Target, a MarR family winged helix-turn-helix transcriptional regulator from Actinomycetes: MSRVTPVFIDLVRVETRLYNAVSARLSAELGLSLGQFEMLEIIGRIPGCRVLDIVGEIGITVGAVSKAVDRLVAAGWCERVAHPQDRRSSVLQLTPDGAKQLTASRPVVESEVAALTSAVSPDDLARISTTLSTLRTSLEAHCGSRPEAT

Starting binder, a 65-residue minibinder: PPSFEEIFLELRPEIPEALLELVREAKEKYNGGEPEEFRELLEELEDKALDGGFNPTFFYYYIFA

Computed backbone of the complex, before any changes:
Amino acid sequence: MSRVTPVFIDLVRVETRLYNAVSARLSAELGLSLGQFEMLEIIGRIPGCRVLDIVGEIGITVGAVSKAVDRLVAAGWCERVAHPQDRRSSVLQLTPDGAKQLTASRPVVESEVAALTSAVSPDDLARISTTLSTLRTSLEAHCGSRPEAT
Amino acid sequence: PPSFEEIFLELRPEIPEALLELVREAKEKYNGGEPEEFRELLEELEDKALDGGFNPTFFYYYIFA
Repeated sequence: MSRVTPVFIDLVRVETRLYNAVSARLSAELGLSLGQFEMLEIIGRIPGCRVLDIVGEIGITVGAVSKAVDRLVAAGWCERVAHPQDRRSSVLQLTPDGAKQLTASRPVVESEVAALTSAVSPDDLARISTTLSTLRTSLEAHCGSRPEAT
Repeated sequence: PPSFEEIFLELRPEIPEALLELVREAKEKYNGGEPEEFRELLEELEDKALDGGFNPTFFYYYIFA
């Protein structure tokens, strides 16, 4: 516990600084937030994407996702289409402008992340990536286990 | 360990006070057993965080701790 807590806190610090910097650059250059980029990416990647798919990917409330999707629709980047086989849900898809926005945004995200991590060698980044993948896989397998004390 | 507010202020030099206040209010309602008001505050917090370019799930460490 004591040795792991500092690692967890540093993960939070690193993620937050990367997220905020990337989001600020996207907003300044292309007029969207990183959260909007993430949603466009999910919608473009998942055929027949629904609000609940975004909820599952991001892990926030349905209401917040639905409001954020409404803003993507208002921006002209996304549209809601009624699902012909499930009247209680709608399908989300990118508009041509939304696909262009996603394509333009991806290299900006990649460039800013690369710049912000340039103090770390490629070998160390690869080790970090491997270690985080191991942890992610372990946590995903653990989600079905006992609900005992943490 | 440092408090969520300390970490949040450390990491966000331009955090809107209104957003930080929503985080505190959501935690109070969560701890106070007021589920409908908590859900509404959480949705508002997440919505404002997304709109302002902040990662909304960052607050979960503090709220649910």

The site includes a helical stretch of the target around F8, I9, R13, E15, T16 and Y19, along with S33, M39, the loop bearing I60 and T61, and the helix carrying A64, K67 and R71. The binder meets it mainly through helices 1, 3 and 4 and the loop before helix 4.

All structures and effects on binding here are computed, and none is measured. Each round alters the working design, the best binder so far, and is judged against it. Substitutions are always in the binder.

Round 1. What is the expected binding outcome of A18D/E36D/F64Y?

Prediction: Probably unchanged binding. These positions lie in helices 2, 3 and 4, and none keeps steady contact with the target before or after. A salt bridge appears between binder E14 and target R17, with no evident benefit. The starting binder remains the working design.

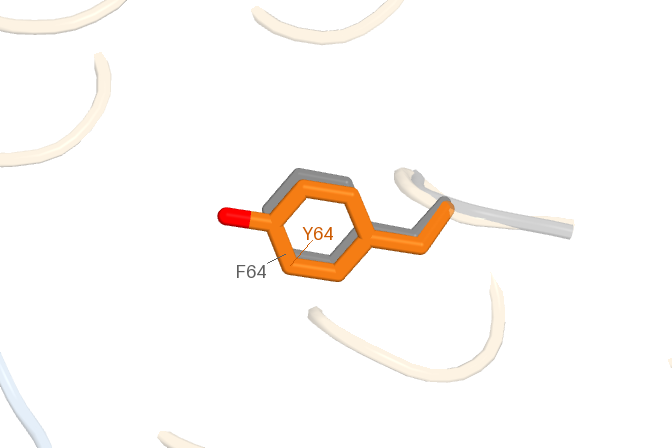
F64Y has no target residue near enough to draw; close-ups show old side chains in gray, new ones in orange and target residues in blue. Throughout, dashed lines are the polar contacts of just the one model drawn; a bond that most other predictions lack is treated as absent in the text.

Round 2. If we make Y60E, do we lose affinity?

Prediction: No, affinity is kept. In helix 4, the tyrosine only grazes target G59 and I60, and glutamate only grazes G59, so the ring probably contributes little. Contacts also shift along binder helix 1, without net effect. Y60E is not carried forward.

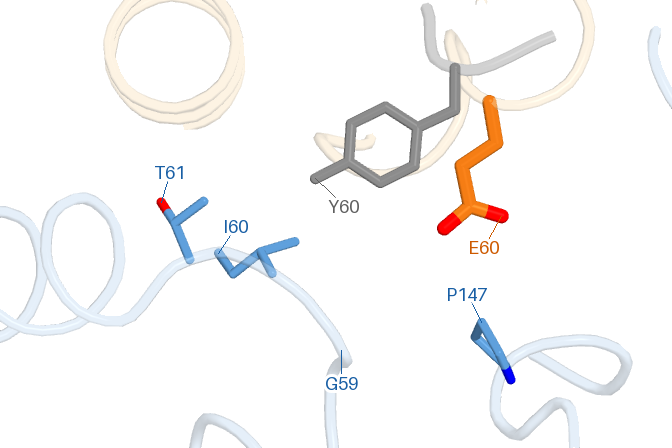
Y60E with target G59, I60 and T61.

Round 3. What would you expect if E10D were applied to the binder?

Prediction: Expect roughly unchanged binding. Glutamate in helix 1 forms a salt bridge with target R13, while the shorter aspartate pairs with target R17. With arginines on successive helical turns, the target seems able to accommodate either acid. The working design keeps E10.

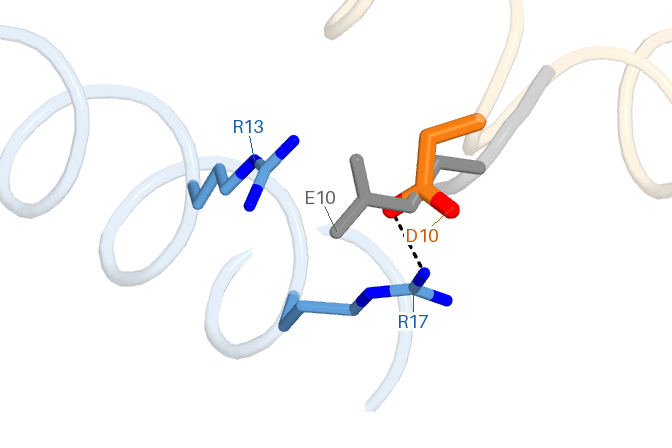
E10D with target R13 and R17.

Round 4. True or false: R12L/L42Y/E46N would outperform the working design.

Prediction: False, it would underperform by a wide margin. In helix 3, binder E46 lies against target I60, T61 and A64 and hydrogen-bonds to T61, including its backbone. Asparagine, shorter and neutral, retains only the I60 contact.

Position 42 touches target T61 as either leucine or tyrosine, and position 12 in helix 1 has no steady partner. The lost hydrogen bonds are thus the likeliest cause, though E46N is not tested alone. All three substitutions are dropped.

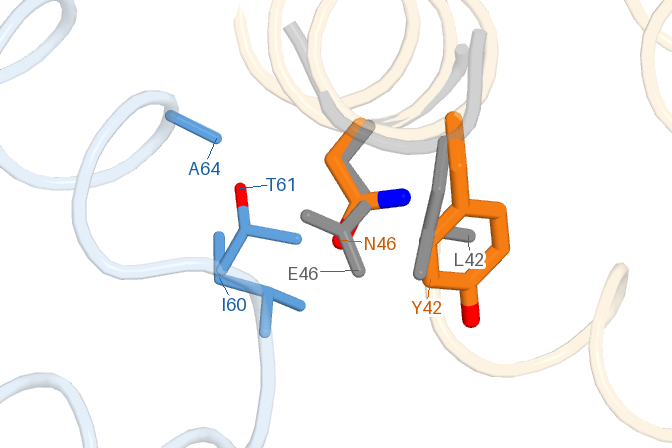
E46N/L42Y with target I60, T61 and A64.

Round 5. Give a verdict on E10M/D47N: tighter, looser, or the same binding?

Prediction: Looser. Methionine gives up the salt bridge to target R13 and rests against target I9. In helix 3, asparagine loses the bridge to target R71, keeps the K67 contact and hydrogen-bonds to the backbone of target A64.

Binder L50, G53 and Y61 also lose contacts. Removing two acids that face arginines may be costly, but the pair cannot tell us which substitution matters. Neither is kept.

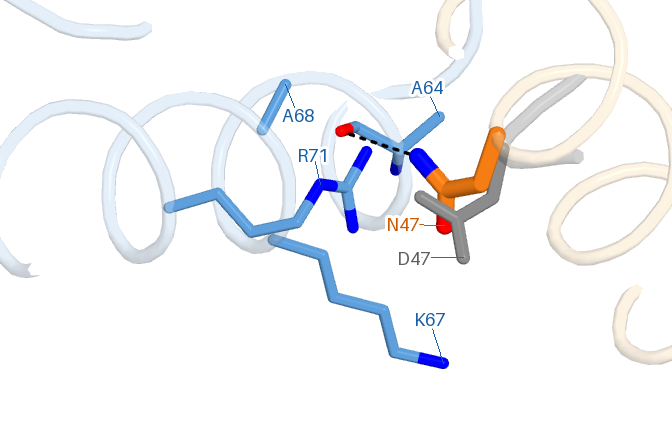
D47N with target A64, K67, A68 and R71.

Round 6. What is the expected binding outcome of E43R/L50D/Y60R?

Prediction: Probably greatly diminished binding. The variant cannot be placed reliably on the target, so only the old contacts can guide us. In helix 3, E43 lies against target T61 and G63, and L50 against target M39 and I60, with a backbone hydrogen bond to target S33.

Aspartate would put a charge into that hydrophobic patch, and arginine at 43 would bring positive charge near target K67. Either could hurt, while position 60 has little contact to lose. The set is discarded.

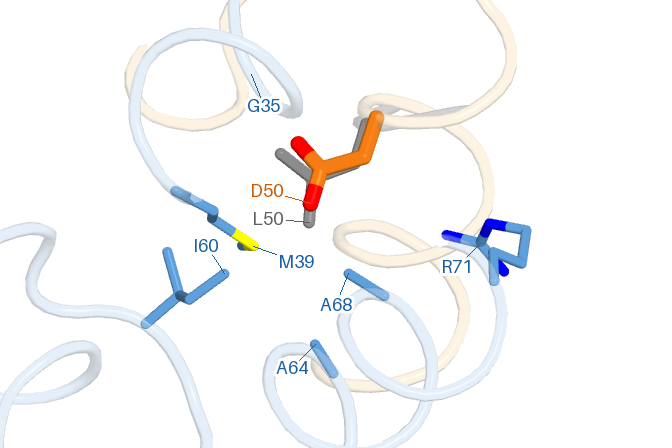
L50D, with the variant laid onto the earlier design's pose, beside target G35, M39, I60 and A68.

Round 7. If we make E43K/F54M, do we lose affinity?

Prediction: Yes, affinity falls. Lysine keeps the contact with target G63 but loses T61. In the loop before helix 4, phenylalanine only brushes target Y19 and N20, whereas methionine settles against N20. Binder D47 also gains a salt bridge to target K67. The lost T61 contact may outweigh these additions, and the pair is dropped.

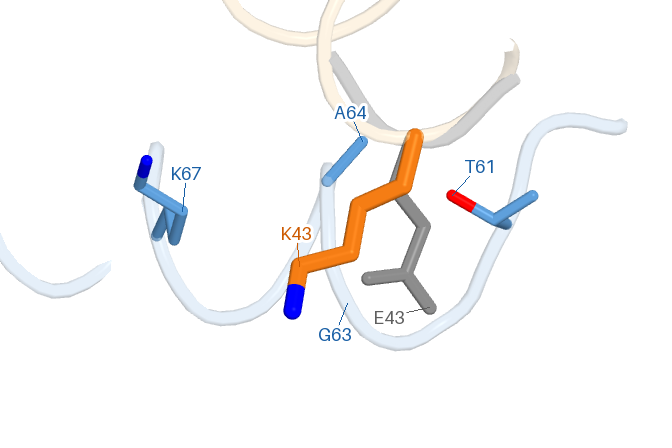
E43K with target T61, G63, A64 and K67.

Round 8. What would you expect from F54M/T57L?

Prediction: Expect about the same binding. Methionine here only skims target Y19 and N20. In helix 4, leucine turns threonine's glancing contact with the target loop into packing against I60, while binder F58 loses target V12.

Since F54M is tolerated here, E43K becomes the likelier cause of the previous loss. The working design stays as it is.

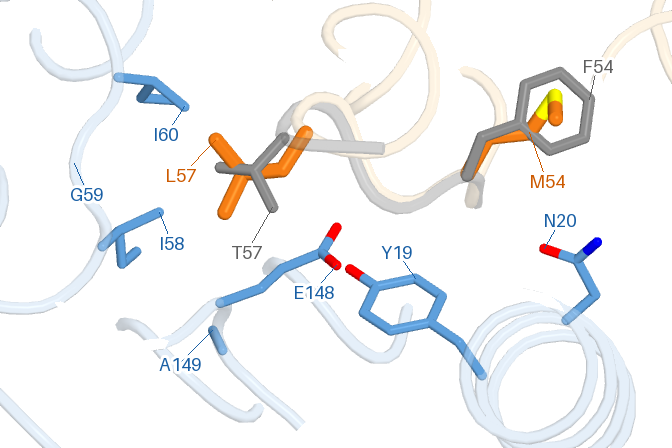
T57L/F54M with target Y19, N20, I58, G59 and I60.

Round 9. True or false: F54Y/T57Q would bind better than the working design.

Prediction: False, the two would roughly tie. Tyrosine stays as marginal to target Y19 and N20 as phenylalanine. Glutamine hydrogen-bonds to the backbone of target I58, but binder F58 again loses target V12. Position 57 seems to accept polar or nonpolar side chains, perhaps trading one contact for another. Neither substitution is adopted.

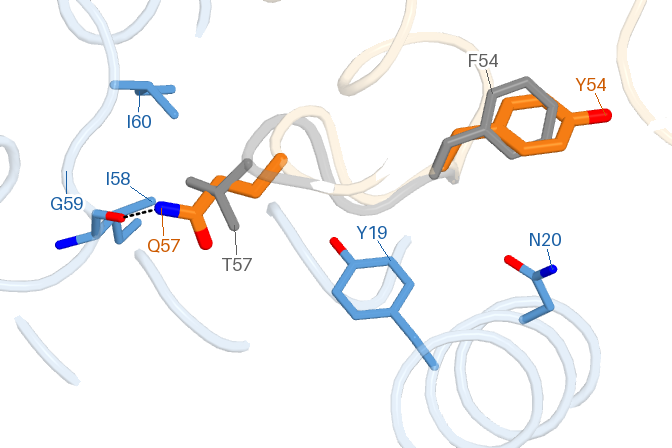
T57Q/F54Y with target Y19, N20, I58, G59 and I60.

Round 10. Is binding tighter, looser, or the same with D47A/N55K?

Prediction: Tighter. In the loop before helix 4, asparagine hydrogen-bonds to target E15 and touches Y19. Lysine lies along both and forms a salt bridge with E15, its long chain and positive tip suiting an aromatic ring beside an acid.

Alanine at 47 gives up the bridge to target R71 and sits against target A64 and K67. Binder L50 gains target G35, while binder Y61 loses target F8. The substitutions share the credit, but the bridge from 47 is evidently dispensable here, so its loss alone may not explain round 5. Both enter the working design.

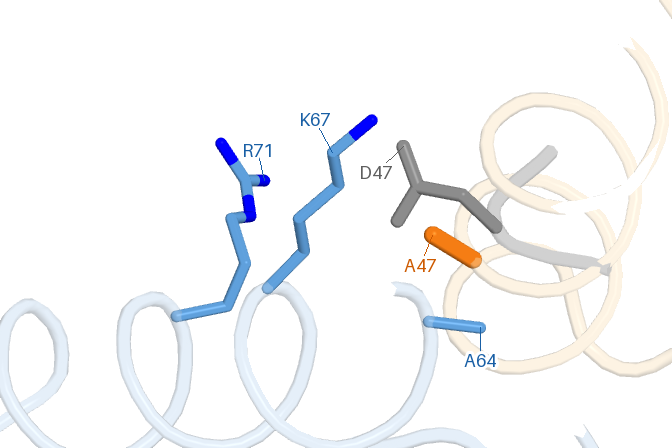
D47A with target A64, K67 and R71.

Round 11. What is the expected binding outcome of F4I/E43L/F54W?

Prediction: Probably diminished binding. In helix 1, F4 now rests against target F8 and I9, but isoleucine scarcely reaches F8. Leucine at 43 keeps target G63 and loses T61, as lysine did. Tryptophan preserves the contact F54 now makes with target N20, and binder L11 loses target R17. The loss could arise at several places, and the set is dropped.

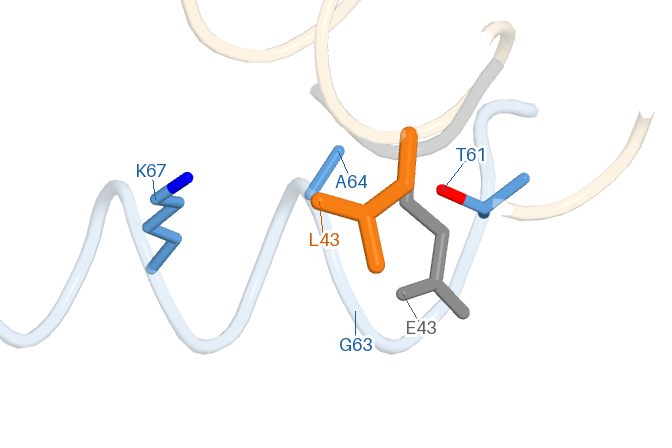
E43L with target T61, G63, A64 and K67.

Round 12. If we make E43S/E46A, do we lose affinity?

Prediction: Yes, affinity falls sharply. No dependable bound arrangement emerges. Both glutamates normally lie against target T61, with E46 supplying hydrogen bonds. Serine and alanine are probably too short to fill their places, and alanine's side chain cannot hydrogen-bond. Both glutamates stay.

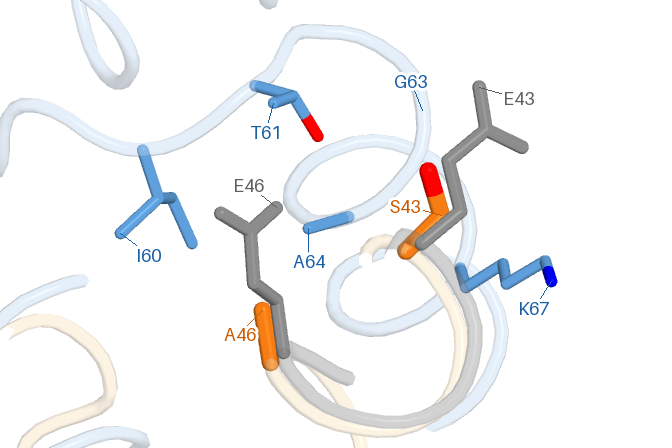
E43S/E46A with target I60, T61, G63, A64 and K67.

Round 13. What would you expect if the binder carried S3T/L50I?

Prediction: Expect little change in binding. Position 3, in the opening loop, has no steady partner either way. Isoleucine at 50 keeps the backbone hydrogen bond to target S33 and the contacts with G35 and M39, and adds target I60 and A68. A hydrophobic side chain of the same size seems to serve equally well. The pair is not adopted.

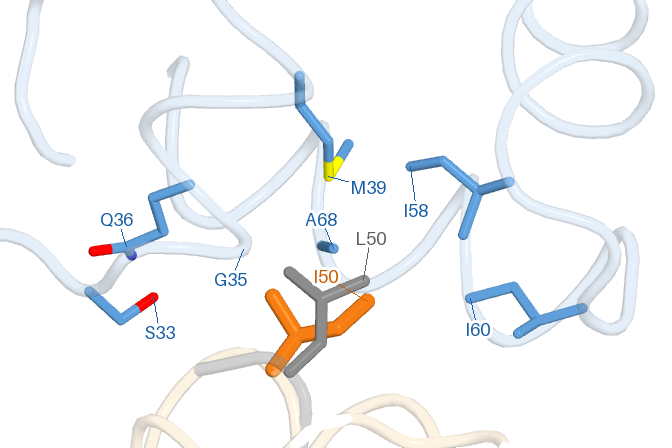
L50I with target S33, G35, M39, I60 and A68.

Round 14. True or false: L11F would outperform the working design.

Prediction: True, it would outperform it. Leucine in helix 1 touches target T16 and R17, and phenylalanine extends the contact to R13. Its flat ring plausibly fits well against the long arginine side chains. Binder L50 also picks up target Q36. As the sole substitution, L11F earns the credit and joins the working design.

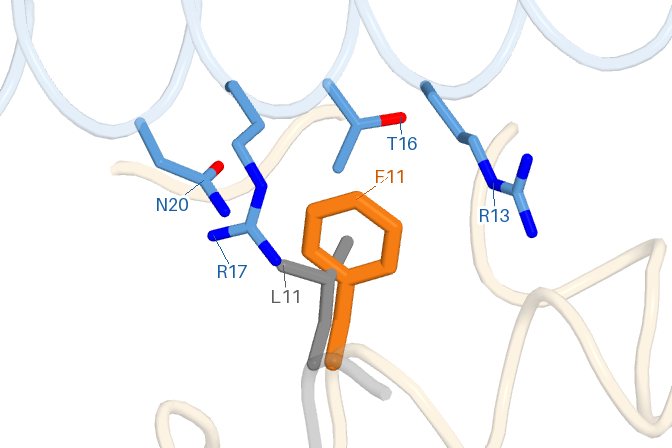
L11F with target R13, T16, R17 and N20.

Round 15. Give a verdict on F4L/I7V/K48E: tighter, looser, or the same?

Prediction: Tighter. In helix 3, K48 has no steady partner, whereas glutamate forms a salt bridge with target R71, a natural match for an acid. In helix 1, leucine at 4 touches target F8 and I9, where phenylalanine in the working design reaches only F8. The smaller valine at 7 largely withdraws from target I9.

Binder P1 and P2 gain contacts with target P6 and R13, respectively, and the backbone of binder A47 hydrogen-bonds to target R71. The new bridge and a resettled N-terminus may both help. All three substitutions are carried forward.

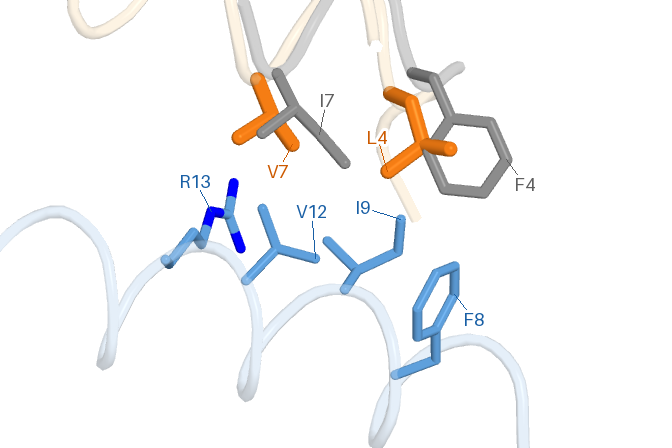
F4L/I7V with target F8, I9, V12 and R13.

Round 16. What is the expected binding outcome of E10I/L50A?

Prediction: Probably much weaker binding. The variant finds no reliable placement. Isoleucine cannot make E10's salt bridge to target R13, and alanine is probably too small to cover target G35, Q36 and M39 as L50 does. Both suspicions fit earlier rounds, though neither is isolated. The pair is discarded.

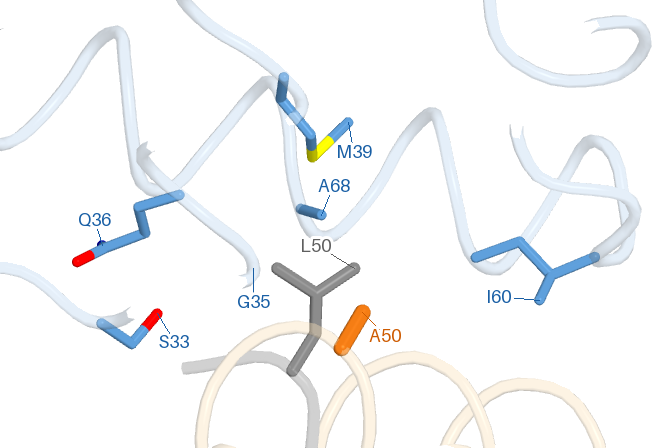
L50A with target S33, G35, Q36 and M39.

Round 17. If we make F11W, do we lose affinity?

Prediction: Yes, affinity falls. Tryptophan keeps target T16 and R17 but trades R13 for N20. Binder E14 loses its salt bridge to target R17, and binder L50 loses target Q36. The larger ring system seems to exceed what fits well here. F11 stays.

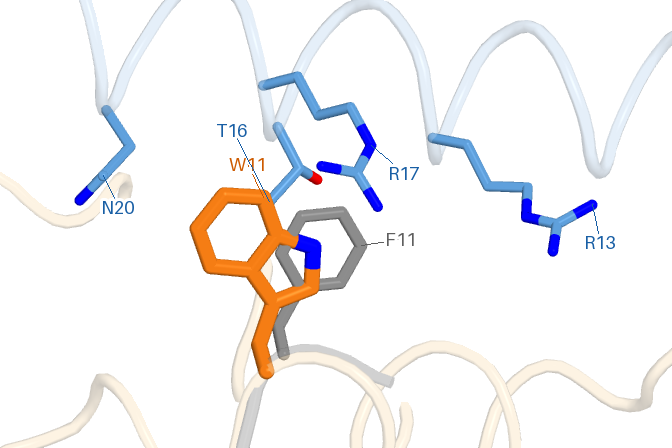
F11W with target R13, T16, R17 and N20.

The best design overall comes from round 15 and carries F4L/I7V/L11F/D47A/K48E/N55K. It has a confidently modelled interface and is predicted to bind far better than the starting binder.

Final binder: PPSLEEVFLEFRPEIPEALLELVREAKEKYNGGEPEEFRELLEELEAEALDGGFKPTFFYYYIFA

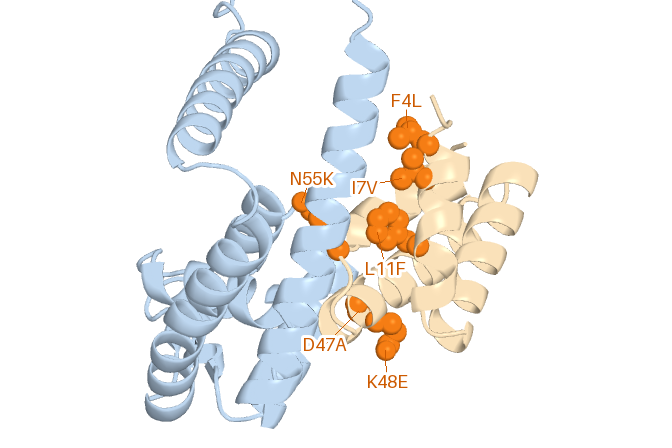
The whole final complex, with the target in pale blue, the binder in pale orange and side chains that differ from the start as orange spheres.

For this target, the predictions favor a binder anchored by helix 3, with glutamates at 43 and 46 against target T61 and leucine or isoleucine at 50 against target M39. In helix 1 they favor phenylalanine at 11, over both leucine and tryptophan, with acids at 10 and 14 facing target R13 and R17.

They also favor lysine at 55 for target E15 and Y19, alanine at 47, an acid at 48 joining binder D51 at target R71, and leucine at 4 with valine at 7, although these substitutions are supported only in combination. Binder positions 3, 18, 36, 54, 57, 60 and 64 appear more forgiving.

The predictions argue against replacing E43, shortening E46, putting a charged or tiny side chain at 50, or removing the acid at 10, though each of these is also seen only alongside other substitutions.